A loop histidine, next in sequence to a phenylalanine, marks this site on plastocyanin from Pyrinomonas. Its ring offers both a flat surface for packing and a partner for hydrogen bonding. The binder is a nanobody (VHH).

Target sequence, possibly one domain of the protein: MNFKLSLASLMLMVSMTAAAMPVQKAPRKKRRTLVANVAMTNFEFKPKELHVKAGTTVVWTDEEGTHQVTSDDGRSFSSPTLNPGQTFRHRFTKTGRYPYYCSFHGGKGGSGMSGVIIVER

Starting nanobody: QVQLQESGGGLVQPGGSLRLSCAASGDFSSSITVGWYRQAPGHQRELVAVKIVDYPPEYTESVKGRFTISRDNARKMVYLQMNSLKPEDTAVYYCNAVRMVYRGGRPLPDHYWGQGTQVTVSS

Here is the predicted structure of the unmutated complex.
């Protein structure tokens, strides 16, 4: 296969690209991981209802008492036992409604110490 | 398995007292948490009192100093002593027990609930 590579054709391509190279003034840097916080205190999750975008990491922080984070479905997320100063993290990648509770102070279906994470696009 | 049945509810005047009882059957002694919850019409079920093994009893703020939870493992009983009752204490009261069950080495909470007993505090 004979590549007809004339020097004139190469020089034409090089001279046009070199002289007219645009510089993107606003490189779109990738955003850091989105983080949202829930406090655990006074037998409550604060906020009780949290709206986040898909890809957000939610951080539960135990501020007072002994707590635990368990999704109502029992499979989406579940923390170990947490004491004051400890945290639990979960990244939400799929849109949807994720009700959850503290297994010590609440139960499924919004009983007692409970909350919901609403994950949006 | 644990089965729970509440009793002792009724009609009481403000300032009065009631003692709720919760009779358990089955493997009650392995329950790590016992508790009382209440639900008024139009509201979600809320925590009233809880006793976690090896921790002091805990109470929601509105009942502190008025209510006392206790547990008797030998008799398989949970109690809620309610003093200085107020109209806002009117609700169905539910007994709760929590066991940790292991599936594939993973501890999962297993919750047991009674059917509830009505407490009505008339003003």
């Amino acid at each position: 296969m004979n590549f007809k590579l004339s020097l004139a054709s190469l020089m034409l391509m090089v001279s046009m690209t070199a002289a007219a190279m645009p510089v993107q003034k606003a490189p779109r840097k990738k955003r850091r991981t989105l983080v949202a916080n829930v406090a655990m205190t006074n037998f409550e999750f604060k906020p009780k209802e949290l709206h986040v975008k898909a890809g957000t990491t939610v951080v539960w922080t135990d501020e007072e008492g002994t707590h635990q984070v368990t999704s109502d479905d029992g499979r989406s997320f579940s923390s170990p036992t947490l004491n004051p100063g400890q945290t639990f993290r979960h990244r939400f990648t799929k849109t949807g409604r994720y009700p959850y509770y503290c297994s010590f102070h609440g139960g499924k279906g919004g009983s007692g110490m409970s909350g919901v994470i609403i994950v949006e696009r | 398995q644990v089965q729970l049945q509440e009793s002792g509810g009724g009609l009481v005047q403000p300032g009065g007292s009631l003692r709720l009882s919760c009779a358990a059957s089955g493997d009650f002694s392995s329950s790590i948490t016992v508790g009382w919850y209440r639900q008024a019409p139009g509201h979600q079920r809320e925590l009233v009192a809880v006793k976690i093994v090896d921790y002091p009893p805990e109470y929601t703020e509105s009942v502190k100093g008025r209510f006392t939870i206790s547990r008797d493992n030998a008799r398989k009983m949970v109690y809620l002593q309610m003093n200085s009752l107020k109209p806002e204490d009117t609700a169905v009261y539910y007994c709760n027990a929590v066991r940790m069950v292991y599936r594939g080495g993973r501890p999962l909470p297993d919750h047991y609930w009674g059917q509830g007993t009505q407490v009505t505090v008339s003003s």

Every structure and binding effect described here is computed, not measured. Numbering is sequential along each chain rather than by an antibody scheme, and residues belong to the binder unless assigned to the target.

The histidine is target His105. At the start, framework Tyr37 hydrogen-bonds to the backbone of target His105 and Gly106, while Leu47 lies against target Phe43 and His105. From CDR2, Glu58 hydrogen-bonds to the histidine and Ile52 meets target Phe104. From CDR3, Pro109 and His111 rest on target Ser103 and Tyr101, respectively. This design is the first lead.

## Step 1: Glu58 and Arg106

Compared with the current lead, p.Glu58Gln/p.Arg106Lys produces looser predicted binding. Glu58 touches target Phe43 as well as bonding to the histidine, whereas Arg106 in CDR3 only grazes target Gly74 and Ser78. A neutral amide may suit the histidine less than a carboxylate does, but the variant has no reliable pose, and neither change is isolated.

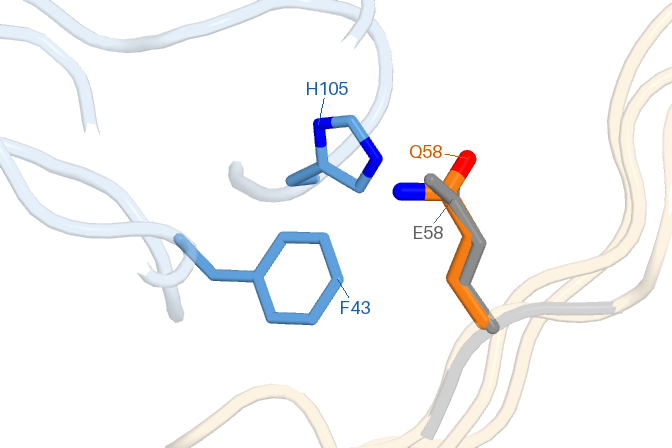
The p.Glu58Gln variant is overlaid on the earlier pose, with the old side chain gray, the new one orange, and target Phe43 and His105 blue. Only one of the repeated predictions is pictured each time, with dashes for its possible hydrogen bonds; the description keeps to bonds found in a majority of the models.

## Step 2: Val50 and His111

The p.Val50Ile/p.His111Asn variant is predicted to bind far more weakly than the current lead. Val50 in CDR2 lightly touches target Phe104 and His105, and His111 lies against target Tyr101. Isoleucine might crowd the first spot, and asparagine removes a ring from the second. With the variant's placement uncertain, both explanations remain conjecture.

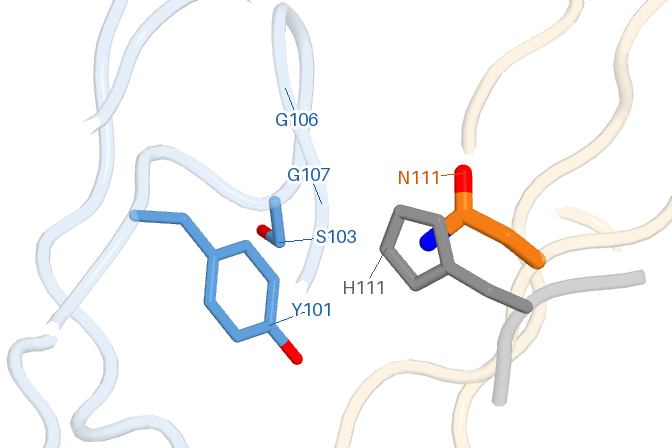
The p.His111Asn change is shown with target Tyr101, Ser103, Gly106 and Gly107.

## Step 3: Ile52 and Glu58

For the binder carrying p.Ile52Asn/p.Glu58Val, modelled association is strongly disfavored relative to the current lead. No dependable pose emerges. Either change could be responsible: a polar amide replaces the hydrocarbon against target Phe104, and valine's side chain cannot hydrogen-bond to target His105.

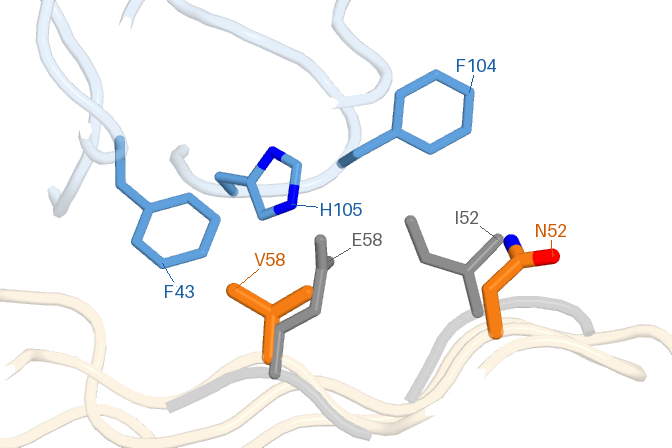
The p.Ile52Asn/p.Glu58Val variant is overlaid on the earlier pose beside target Phe43, Phe104 and His105.

## Step 4: Pro107

The p.Pro107Leu change produces predicted binding about equal to that of the current lead. This CDR3 proline has no stable contact, and leucine merely brushes target Ser78. Neighboring Arg106 gains a hydrogen bond to the backbone of target Arg75, without evident net benefit. The change is not kept.

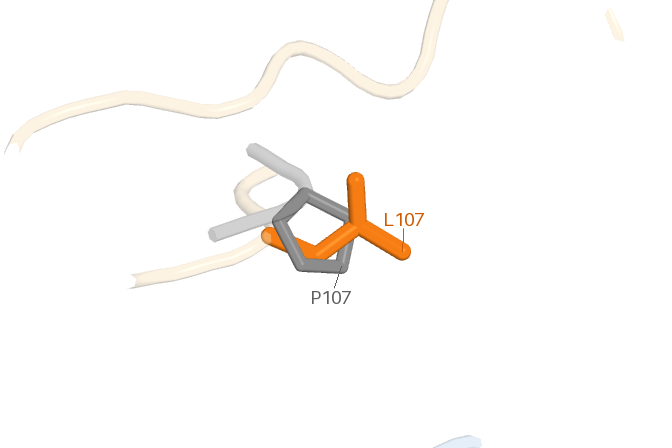
The p.Pro107Leu change is shown with no target residue near enough to draw.

## Step 5: Tyr55

The p.Tyr55Lys variant is predicted to bind far more tightly than the current lead. In CDR2, tyrosine scarcely reaches target Thr66, whereas lysine hydrogen-bonds to it. A flexible chain ending in an amine plausibly finds this polar partner more easily than a rigid ring can.

Distant contacts may also contribute. Arg106 now lies against target Arg75 and bonds to its backbone, and the backbone of Pro107 bonds to target Ser78, although Trp113 loses its packing with target Ser111. This variant becomes the current lead.

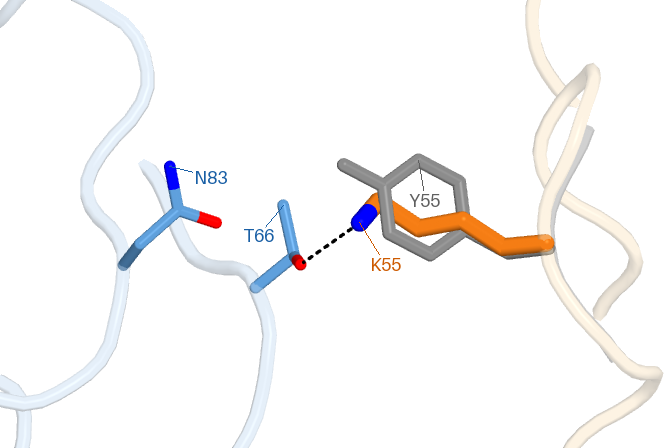
The p.Tyr55Lys change is shown with target Thr66 and Asn83.

## Step 6: Val50, Arg106 and Pro109

With p.Val50Ala/p.Arg106Gly/p.Pro109Leu, computed association is disfavored relative to the current lead. Position 50 trades target His105 for Phe43, and Gly106 gives up target Arg75. Where Pro109 spans target Thr70, Tyr101 and Ser103, leucine keeps only the serine.

The pose shifts, adding hydrogen bonds to target Asn42, Thr66 and Asn83, but Tyr37 loses its packing with target His105 and Gly106 and its bond to the latter. The new bonds apparently do not repay the losses.

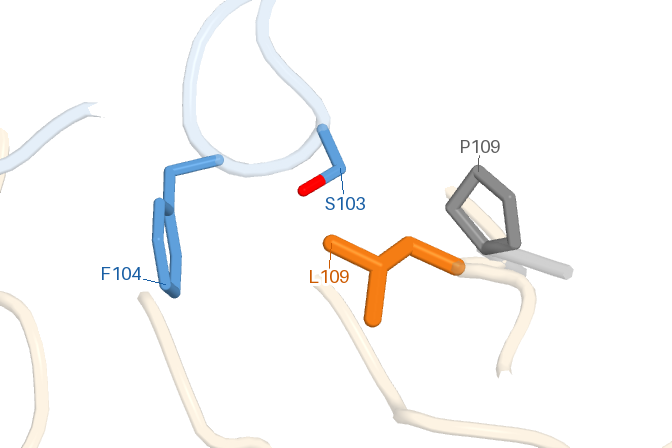
The p.Pro109Leu change is shown with target Ser103 and Phe104, the old binder overlaid on the new pose.

## Step 7: Arg106

On its own, p.Arg106Lys gives predicted binding roughly equivalent to that of the current lead, which is retained. Lysine loses both the packing and the backbone hydrogen bond with target Arg75, so these contacts seem dispensable. That points toward Glu58 as the source of the loss in step 1, although the background differs.

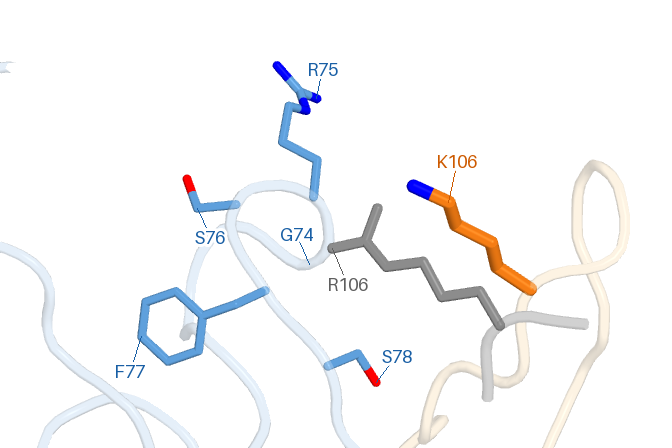
The p.Arg106Lys change is shown beside target Gly74 through Ser78.

## Step 8: Thr33

The p.Thr33Leu variant is expected to bind more weakly than the current lead. Both side chains at this CDR1 position lie against target Phe104. Arg106 loses its bond to target Arg75, but step 7 suggests that costs little. The contacts therefore leave the result unexplained.

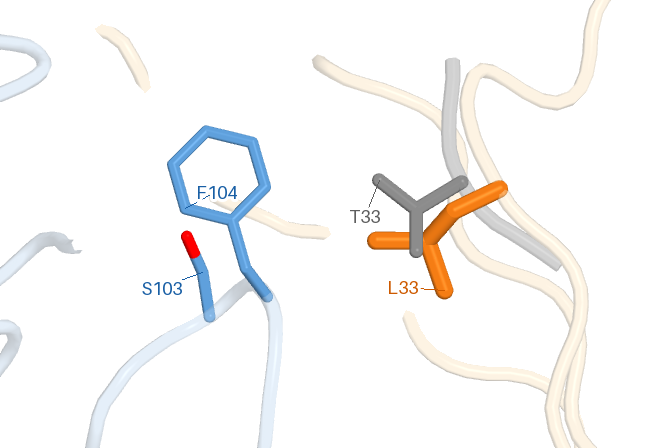
The p.Thr33Leu change is shown with target Ser103 and Phe104.

## Step 9: Ile52 and Met100

For the binder carrying p.Ile52Val/p.Met100Val, predicted association is strongly disfavored relative to the current lead. Ile52 bridges target Thr66 and Phe104, while Met100 in CDR3 only skims target Gln68 and Ser103. Shortening the more engaged Ile52 is the likelier cause, but the changes are paired and the variant cannot be placed with confidence.

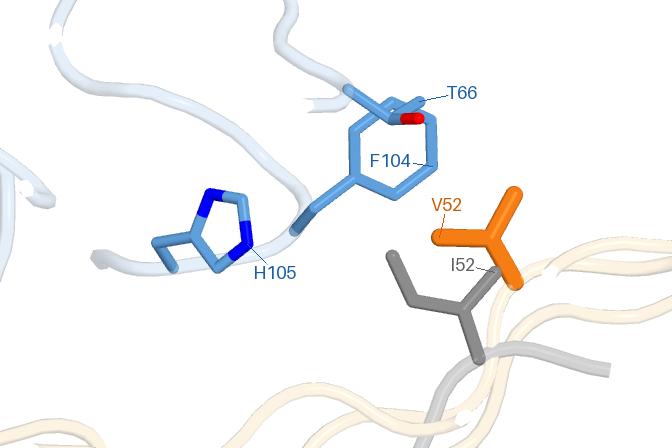
The p.Ile52Val change is shown with target Thr66, Phe104 and His105.

## Step 10: Thr33, Tyr59 and Pro109

Compared with the current lead, p.Thr33Ser/p.Tyr59Phe/p.Pro109Gly produces looser modelled binding. Packing fades to a light touch between Ser33 and target Phe104, and between Gly109 and target Tyr101 and Ser103. Position 59 in CDR2 grazes target Phe43 with either ring.

Lys55 gains a bond to target Asn83, but Tyr37 loses much of its hold on target His105 and Gly106. The smaller side chains may leave the interface underfilled, though no single change can be blamed.

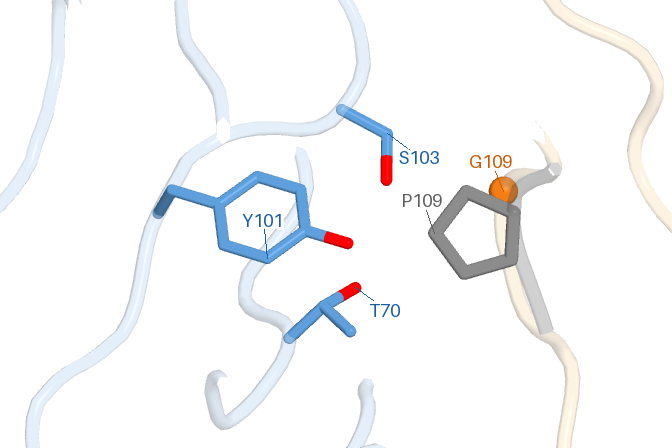
The p.Pro109Gly change is shown with target Thr70, Tyr101 and Ser103.

## Step 11: Ile52

The p.Ile52Thr variant is predicted to bind far more weakly than the current lead. Threonine still meets target Phe104 but no longer packs against target Thr66. It is branched like isoleucine, yet shorter and more polar. This isolated change suggests a need for isoleucine's full nonpolar bulk, consistent with the asparagine and valine variants.

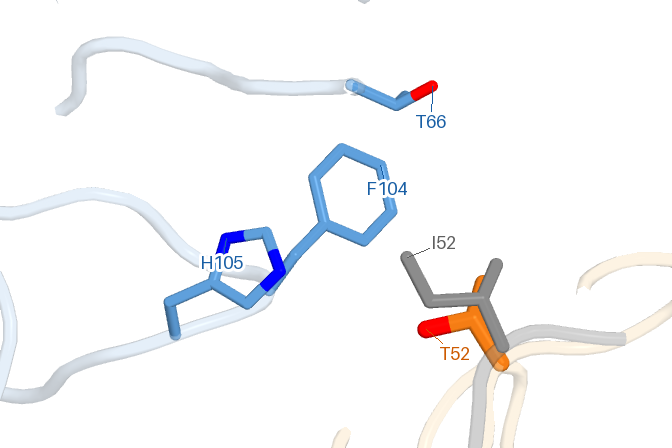
The p.Ile52Thr change is shown with target Thr66, Phe104 and His105.

## Step 12: Leu108 and Pro109

With p.Leu108Ile/p.Pro109Ala, modelled association is disfavored relative to the current lead. Position 108 merely exchanges a glancing contact with target Gly74 for one with target Ser78. Alanine at 109 loses target Tyr101 and hardly reaches target Thr70 and Ser103, making the missing proline ring the more plausible cause.

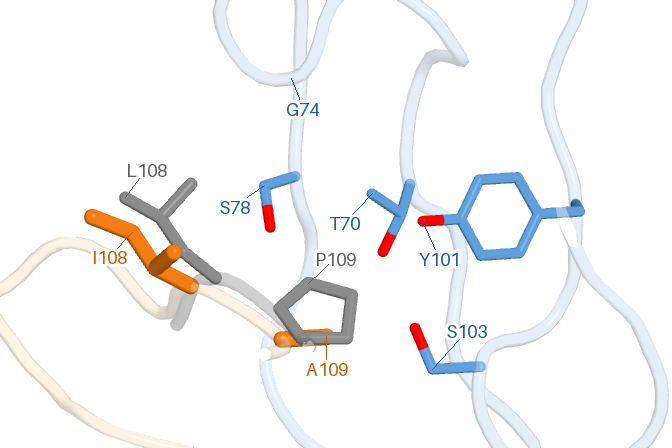
The p.Leu108Ile/p.Pro109Ala changes are shown with target Thr70, Gly74, Ser78, Tyr101 and Ser103.

## Step 13: Lys55 and Arg106

The p.Lys55Phe/p.Arg106Ile pair produces much looser predicted binding than the current lead. Phenylalanine cannot make lysine's hydrogen bond and, like the original tyrosine, only brushes target Thr66. Ile106 leaves target Arg75, and Pro109 loses target Tyr101. Since the arginine's contacts appear expendable, removing Lys55 probably matters most.

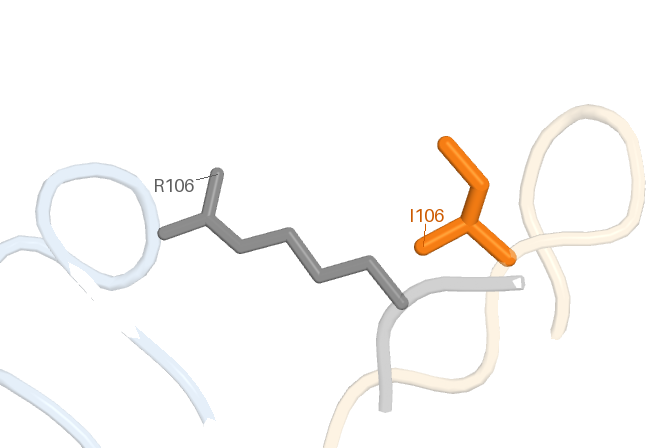
The p.Arg106Ile change is shown with the old binder overlaid on the new pose and no target residue near enough to draw.

## Step 14: Val98 and Arg106

The p.Val98Leu/p.Arg106Gly variant is predicted to bind more tightly than the current lead. Val98 in CDR3 only just reaches target Ser103, whereas the longer leucine settles against both target Ser103 and Phe104. Gly106 makes no lasting contact. Added nonpolar cover for the phenylalanine is the likely benefit, although glycine could also relax the loop. Both changes join Lys55 in the current lead.

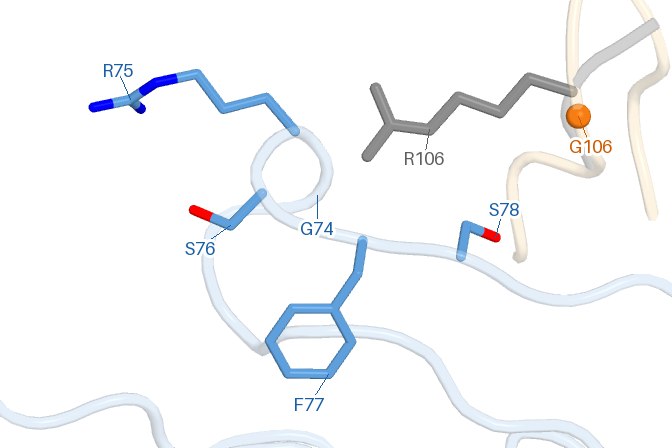
The p.Arg106Gly change is shown beside target Gly74 through Ser78.

## Step 15: Ser31, Tyr102 and Pro107

For the binder carrying p.Ser31Ile/p.Tyr102Trp/p.Pro107Leu, computed association is favored over the current lead. Positions 31 in CDR1 and 102 in CDR3 have no stable target contact before or after. Position 107 exchanges a backbone hydrogen bond to target Ser78 for a faint touch. These contacts do not explain the gain. All three changes are carried forward.

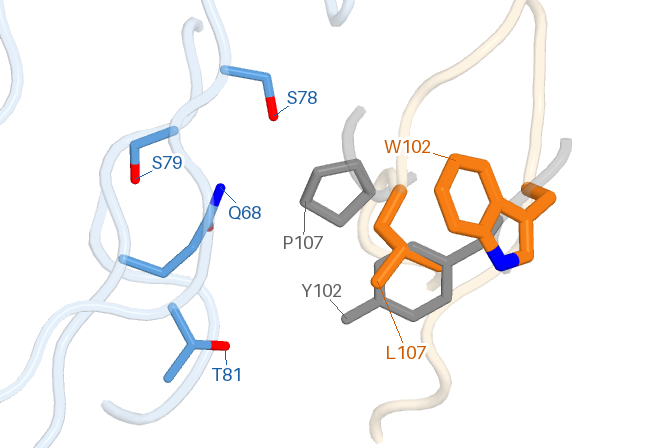
The p.Tyr102Trp/p.Pro107Leu changes are shown with target Gln68, Ser78, Ser79 and Thr81.

## Step 16: Thr33

Compared with the current lead, p.Thr33Ala produces much looser predicted binding. Thr33 only grazes target Phe104 in this lead, while in the variant both Ala33 and Ile32 pack against it. Ile52 also gains target Thr66, and Lys55 bonds to target Asn83.

However, Tyr37 loses its bond to the backbone of target His105 and its packing with target His105 and Gly106. Threonine may help seat the binder so that Tyr37 can engage, though this does not account for the leucine result in step 8.

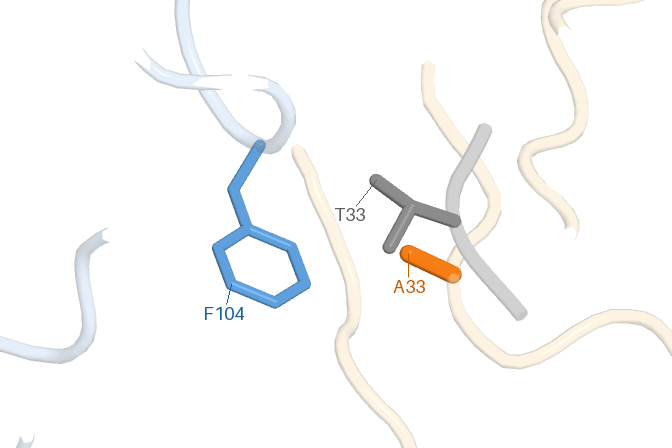
The p.Thr33Ala change is shown with target Phe104.

## Step 17: Pro109

The p.Pro109Ser variant is expected to bind more weakly than the current lead. Proline's packing against target Thr70 and Ser103 gives way to a hydrogen bond with the latter. Met100 gains target Phe104, but His111 loses target Tyr101. Proline probably supplies both a compact surface and a backbone constraint, a combination that leucine, glycine and alanine also lack.

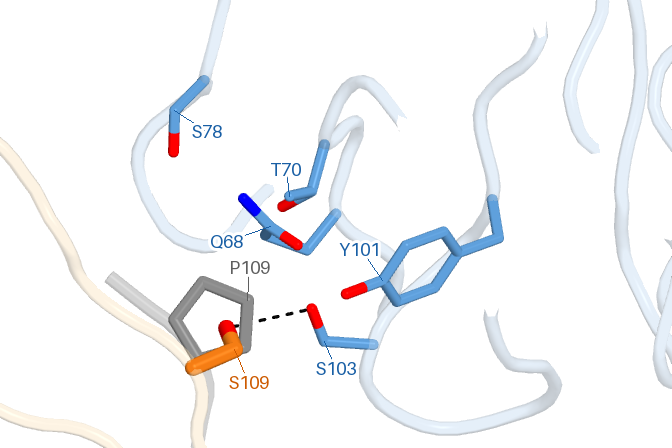
The p.Pro109Ser change is shown with target Gln68, Thr70, Ser78, Tyr101 and Ser103.

## What the site asks of a binder

The best design is the lead from step 15, p.Ser31Ile/p.Tyr55Lys/p.Val98Leu/p.Tyr102Trp/p.Arg106Gly/p.Pro107Leu. It has a confidently modelled interface and is predicted to bind far more tightly than the starting nanobody.

Final sequence: QVQLQESGGGLVQPGGSLRLSCAASGDFSSIITVGWYRQAPGHQRELVAVKIVDKPPEYTESVKGRFTISRDNARKMVYLQMNSLKPEDTAVYYCNALRMVWRGGGLLPDHYWGQGTQVTVSS

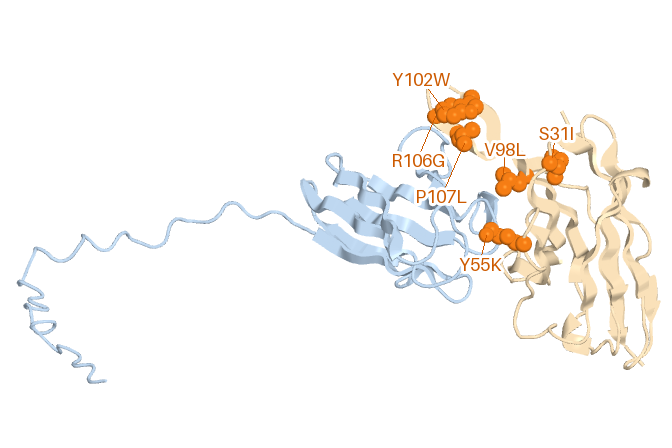
The whole final complex shows the target in pale blue and the binder in pale orange, with side chains that differ from the start as orange spheres.

The predictions favor a binder that closely surrounds target Ser103, Phe104 and His105. Tyr37, Leu47 and Val50 pack around the histidine, with hydrogen bonds from Tyr37 and acidic Glu58. The phenylalanine is best served by long aliphatic side chains, Ile52 and probably Leu98. On the flanks, the models favor a flexible hydrogen-bond donor, Lys55, for target Thr66, the compact ring of Pro109 for target Thr70 and Ser103, and probably the His111 ring for target Tyr101. Framework Arg45 meets target Ser111 and Gly112, and threonine remains the preferred residue at 33.

The same predictions argue against a smaller or more polar residue at 52, an aromatic ring at 55, replacement of Pro109 and, less certainly, loss of the charge at 58. Positions 106 and 107 are more tolerant. Additional contacts alone are a poor guide, since variants that gain them while loosening Tyr37 from target His105 and Gly106 are consistently predicted to bind more weakly.